Student: The binder covers a face of the small ribosomal subunit protein bS6, from Alphaproteobacteria, made mostly of strands and neighbouring loops. What does that surface offer?

Target: MSKYESVYIARQDFSTAQVEALNEKLNETLVGLGATVAKTEYWGLRSLTYRVKKNRKGHYTLFQIDADKDAIAEYERQMRFNEDVLRQMTVKVDAFEEEQSAILRNRDERGSRGPRRSGPRQ

Starting 66-residue minibinder: SYRRKIRREKRFLRRAKISREAREFFADLVNLLERVVKGEEPEALIRRIARTAERIYKEFEEEQAQ

This is the structural model for those sequences.
């Protein structure tokens, strides 16, 4: 099991509801291959510099996926034949989120009990 | 900064020996990030888009390093 980020671009003529439905189907495909979709992020309908099948815009969606490489390979194969998908790219990542420094975490944990305040004391 | 990362990524795109499909995908992503940074497109997810572009860039860079 490894972590991946996958971005794909859906056809311009989909509504946001149709993109949501497509994302649900892609999620089900990934789960059926033994993967887990940790996050789905819709980035909106965006302009494309390089047209694909006369599309000048496309719907970007990010998936964060836990999967083995065989599941990712099959998923990418299915995406290549999906008429609703203009482009996709999947990269292996070490972590989904950036590491936060321990200093920033300590500040967040201190709250009103942390460093000096001008407020009342207990 | 975002602007420095975008310049680096655009320089890479001019010289990279990657497939046409990979180049076109990454170019579109970098151009999207640039428009968002310039305020030409609204986006609450600027940090996510920038990080994804950086991850793609680093993957390609590692594949081409000797």

Tutor: It has hydrophobic patches bordered by charged side chains, met mainly by the binder's second and third helices. All structures and binding effects here are computed predictions, not measurements. Each step mutates the baseline, the best binder so far.

Student: True or false: Leu29 to Tyr would outperform the baseline in binding.

Tutor: False, it is predicted to do far worse. In helix 2, Leu29 only grazes the target's Trp43 and Tyr60. The variant cannot be placed reliably, perhaps because the larger ring lacks room. Leucine stays.

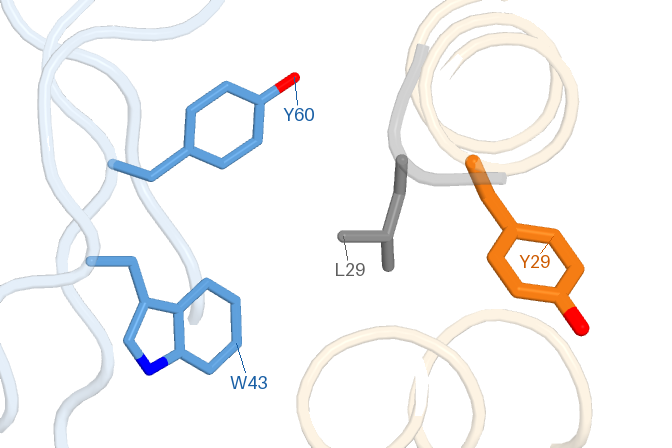
Leu29 to Tyr near target Trp43 and Tyr60, with the old side chain gray, the new one orange and target residues blue. In every panel, a dashed line is a polar contact in that particular model; some don't hold up in repeat predictions, and the text doesn't count them.

Student: What happens to binding with Glu24 to Tyr?

Tutor: It likely drops sharply. Both side chains rest against target Tyr50 and Arg87, but neutral tyrosine cannot keep the salt bridge to Arg87. Polar contacts with target Arg46 and Ser47 also disappear.

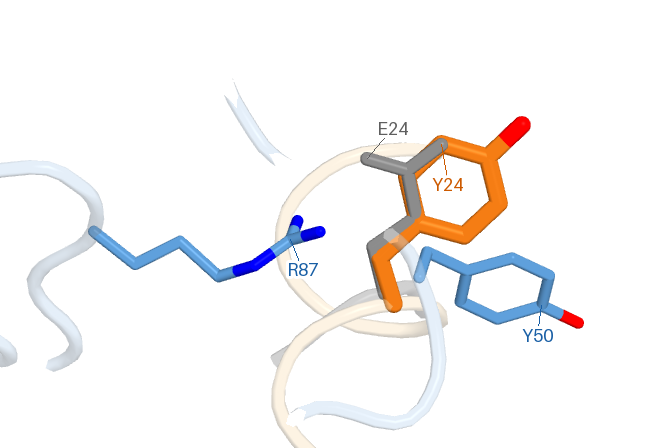
Glu24 to Tyr beside target Tyr50 and Arg87, with the old binder overlaid on the new pose.

Student: Rank Phe25 to His plus Leu29 to Met against the baseline.

Tutor: The baseline is predicted to bind far more strongly. Phe25 nestles among target Val7, Ile9, Arg87, Gln88 and Met89, and the variant has no dependable placement. Histidine may be too polar there, although either mutation could be responsible.

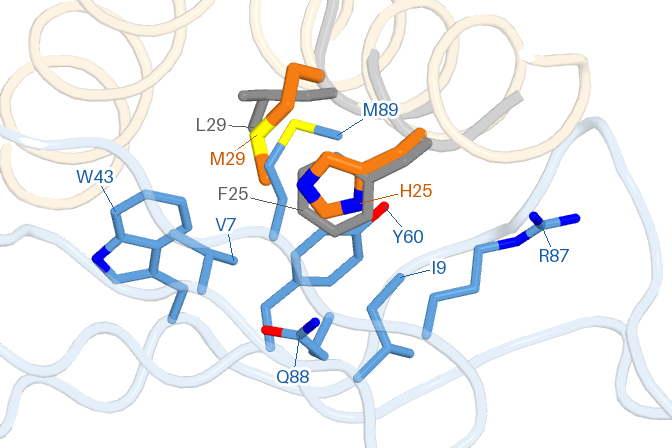
Phe25 to His and Leu29 to Met on the earlier pose, near target Val7, Ile9, Trp43 and Met89.

Student: After Glu21 to Ser and Glu24 to Val, does it bind more or less avidly?

Tutor: Much less avidly in the prediction, with an uncertain pose. Glu21 brushes target Arg87 and Glu24 pairs with its charge, so removing both acids may leave that arginine without a partner.

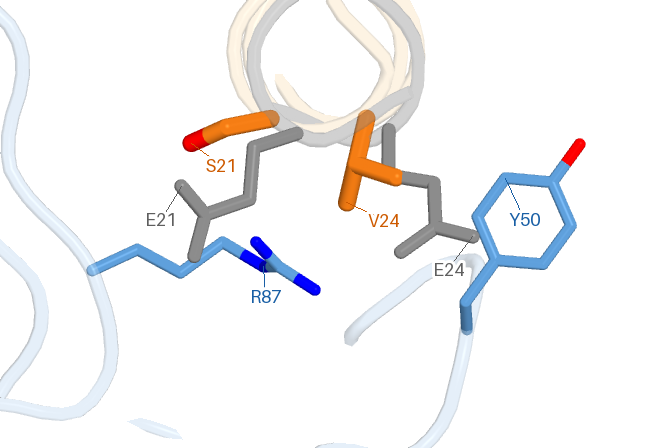
Glu21 to Ser and Glu24 to Val beside target Tyr50 and Arg87.

Student: If the binder's Glu41 to Leu variant were made, would it lose grip?

Tutor: Yes, its modelled grip loosens greatly. This loop glutamate forms a salt bridge with target Arg46, which leucine cannot do, and no clear binding position emerges.

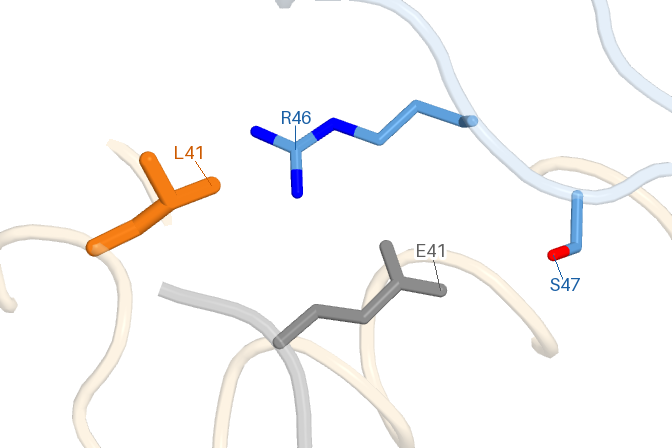
Binder Glu41 to Leu on the earlier pose, near target Arg46 and Ser47.

Student: Classify binding after Ile56 to Trp and Phe60 to Ser: increased, decreased or unchanged?

Tutor: Decreased, by a large computed margin, leaving the pose unresolved. In helix 3, Ile56 covers target Met89 and Val91, and Phe60 also meets Met89. Crowding at one position or lost hydrophobic cover at the other could explain it.

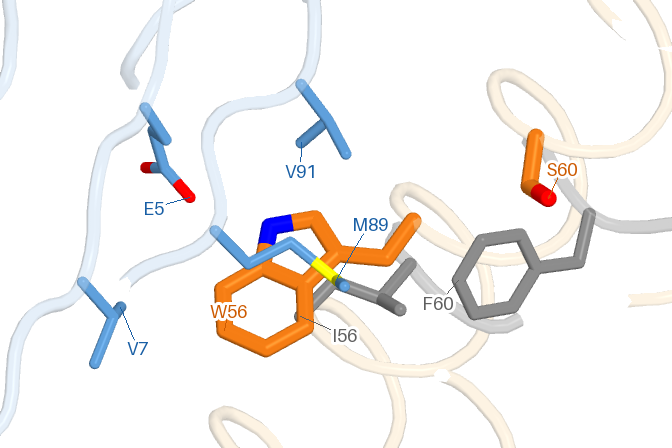
Ile56 to Trp and Phe60 to Ser on the earlier pose, near target Met89 and Val91.

Student: True or false: Thr52 to Lys with Arg55 to Tyr would beat the baseline.

Tutor: False, predicted binding falls far short. Thr52 touches target Trp43 and hydrogen-bonds to target Glu5, while Arg55 bridges to that same acid and bonds to the target backbone at Ala95 and Phe96. The variant's placement is too uncertain to show what replaces this network.

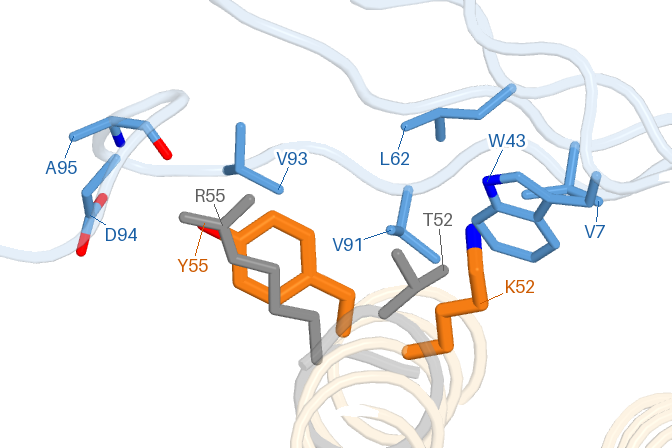
Thr52 to Lys and Arg55 to Tyr on the earlier pose, near target Trp43, Val93 and Ala95.

Student: What happens with Glu24 to Ser and Phe25 to Tyr?

Tutor: Binding is expected to fall steeply, and the pose becomes unreliable. Serine gives up the charge facing target Arg87, while tyrosine brings a hydroxyl to a largely hydrophobic patch. Either may hurt.

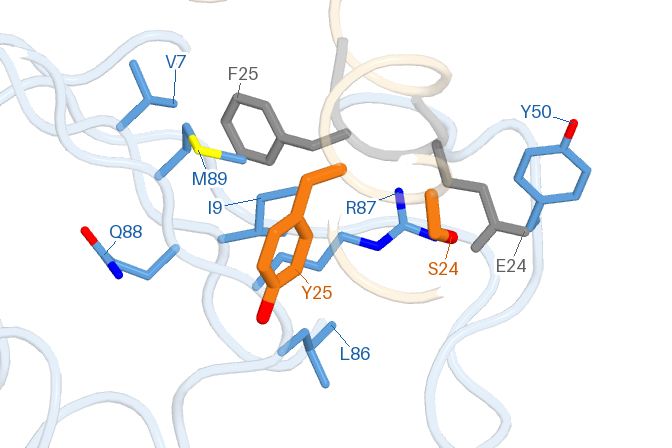
Glu24 to Ser and Phe25 to Tyr near target Val7, Ile9, Tyr50 and Arg87.

Student: Which binds more strongly, the baseline or Asp28 to Ile with Leu32 to Asp?

Tutor: The baseline, by a wide predicted margin. Asp28 hydrogen-bonds to the target's loop backbone at Thr49 and Tyr50, and Leu32 leans on target Arg46 and Tyr60. Swapping their polar and nonpolar characters may be why the variant finds no convincing fit.

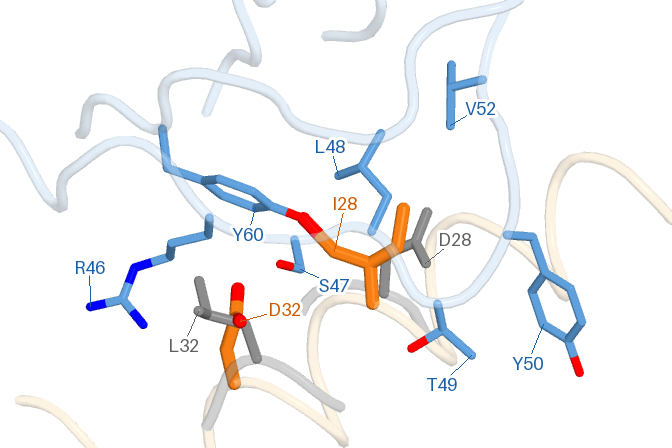
Asp28 to Ile and Leu32 to Asp near target Arg46, Thr49, Tyr50 and Tyr60.

Student: After Phe25 to Tyr alone, is binding more or less avid?

Tutor: Far less avid, as modelled. Tyrosine keeps most of the ring's contacts and hydrogen-bonds to the backbone of target Val7, but binder Pro42 and Glu43 lose their polar links to target Arg46. The new bond may not repay the cost of accommodating a hydroxyl.

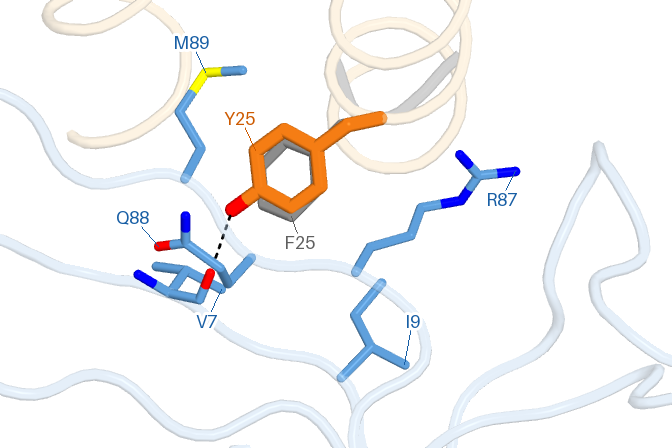
Phe25 to Tyr among target Val7, Ile9, Arg87, Gln88 and Met89.

Student: Would Asp28 to Pro lose grip?

Tutor: Yes, the predicted grip is much looser, with no trustworthy pose. Proline cannot reproduce aspartate's hydrogen bonds to target Thr49 and Tyr50, and it may also distort helix 2.

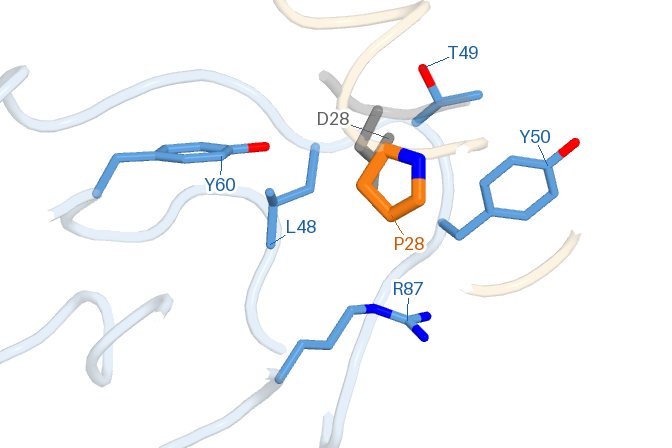
Asp28 to Pro on the earlier pose, near target Leu48, Thr49 and Tyr50.

Student: How would you classify the effect of binder Glu24 to Ser with Glu41 to Leu?

Tutor: Computed binding is greatly decreased. The replacements cannot form the salt bridges to target Arg87 and Arg46, which may explain why the binder's position becomes doubtful.

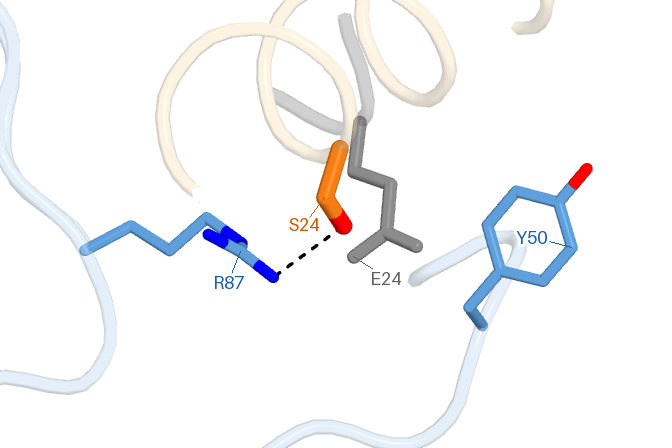
Glu24 to Ser beside target Tyr50 and Arg87.

Student: True or false: Glu24 to Phe with Phe60 to Ile would outperform the baseline.

Tutor: False, it is expected to underperform badly. The binder shifts, with Phe24 lying on target strand residues including Val7, Leu62 and Met89, and Ile60 making no lasting contact. Binder Asp28 leaves target Leu48 and Thr49 to pair with Arg87. The starting design remains the baseline.

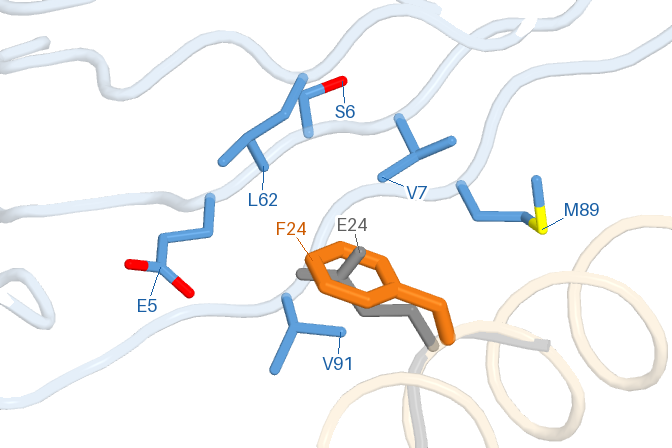
Glu24 to Phe near target Val7, Leu62 and Met89, with the old binder overlaid on the new pose.

Student: What happens to binding with Asp28 to Asn?

Tutor: It is predicted to go up, making this the new baseline. Asn28 keeps the backbone hydrogen bonds to target Thr49 and Tyr50 and rests against Leu48 and Tyr50, though the bond to Thr49's side chain goes. Binder Glu21 gains a salt bridge to target Arg87 as Glu24 stops pressing against it. A similarly sized neutral amide may be easier to bury against this loop than a charge.

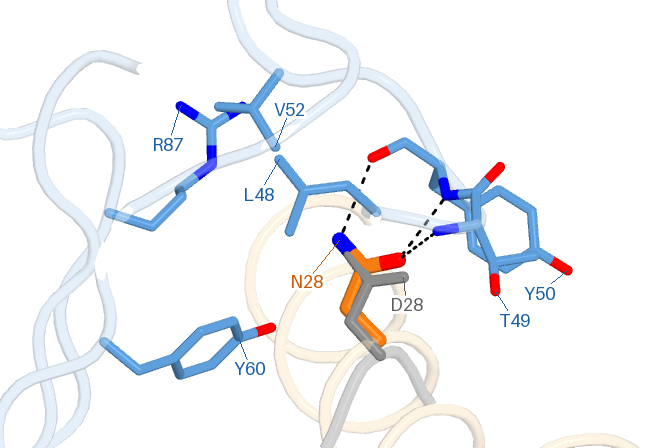
Asp28 to Asn beside target Leu48, Thr49 and Tyr50.

Student: Rank Glu40 to Gly with Arg55 to His against that baseline.

Tutor: The variant appears stronger in the prediction, and both mutations carry forward. Loop position 40 has no persistent target contact either way. His55 keeps touching target Val93 but gives up arginine's links to Glu5 and Ala95. Binder Thr52 and Arg51 pick those partners up through hydrogen bonds, and binder Arg35 gains one to target Thr49. Neither mutation can be credited alone.

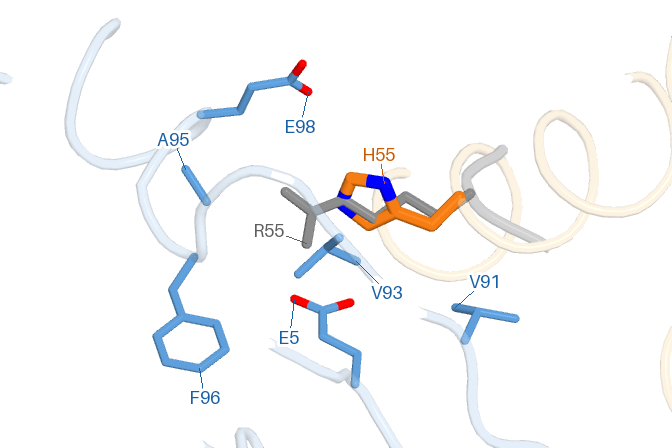
Arg55 to His near target Glu5, Val93 and Ala95.

Student: After Arg4 to Ala and Pro42 to Ala, does it bind more or less avidly?

Tutor: Far less avidly, the prediction suggests, so both are dropped. Neither position, in helix 1 and the loop respectively, holds the target in the baseline or variant. Yet the pose moves, and binder Glu41 and Leu45 lose target Arg46 and Trp43. Direct contacts don't explain this, though proline may help shape the loop.

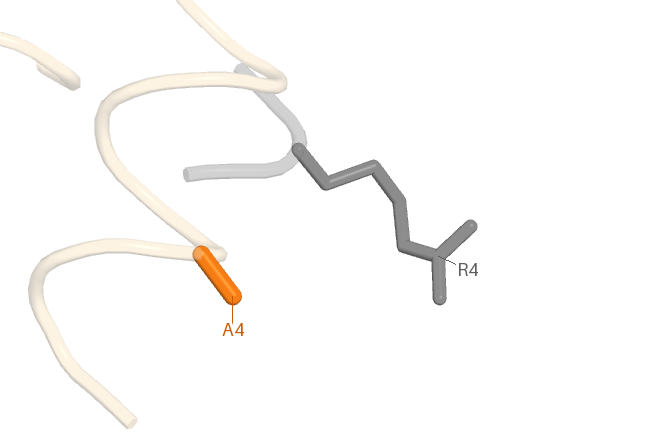
Arg4 to Ala, with the old binder overlaid on the new pose and no target residue nearby.

Student: Would Lys58 to Arg loosen the grip?

Tutor: No, the modelled grip stays about the same, and lysine is retained. Both side chains are positive, and neither engages the target consistently from this helix 3 position. Binder Asn31 loses its packing against target Thr49 at no evident cost.

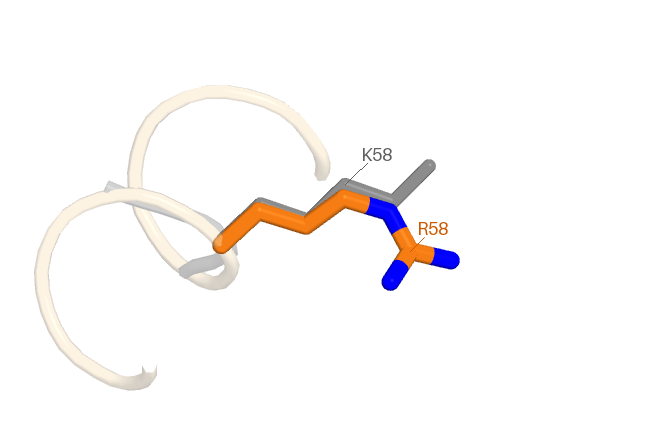
Lys58 to Arg, with no target residue close enough to draw.

Student: Which design is best overall?

Tutor: The one carrying Asp28 to Asn, Glu40 to Gly and Arg55 to His. It is predicted to bind far better than the start, with a confidently modelled interface.

Its sequence: SYRRKIRREKRFLRRAKISREAREFFANLVNLLERVVKGGEPEALIRRIARTAEHIYKEFEEEQAQ

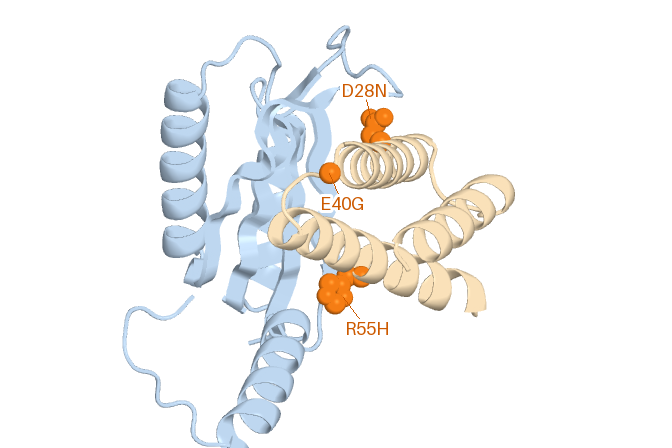
The final complex, with the target pale blue, the binder pale orange and the changed side chains as orange spheres.

Student: What does this target want from a binder?

Tutor: The predictions favor hydrophobic cover over its strands: binder Phe25 on target Val7, Ile9 and Met89, binder Ile56 and Phe60 around Met89, and binder Leu45 and Ile49 on target Trp43. They also favor a neutral hydrogen-bonding Asn28 against the target's Thr49 and Tyr50 backbone, and acids such as binder Glu21 and Glu41 facing target Arg87 and Arg46. Binder His55 and Gly40 are supported only as a pair.

They argue against tyrosine at binder positions 24, 25 or 29, proline at 28 and leucine at 41. Even positions without steady target contacts deserve care, since changing Arg4 and Pro42 together displaces the modelled binder.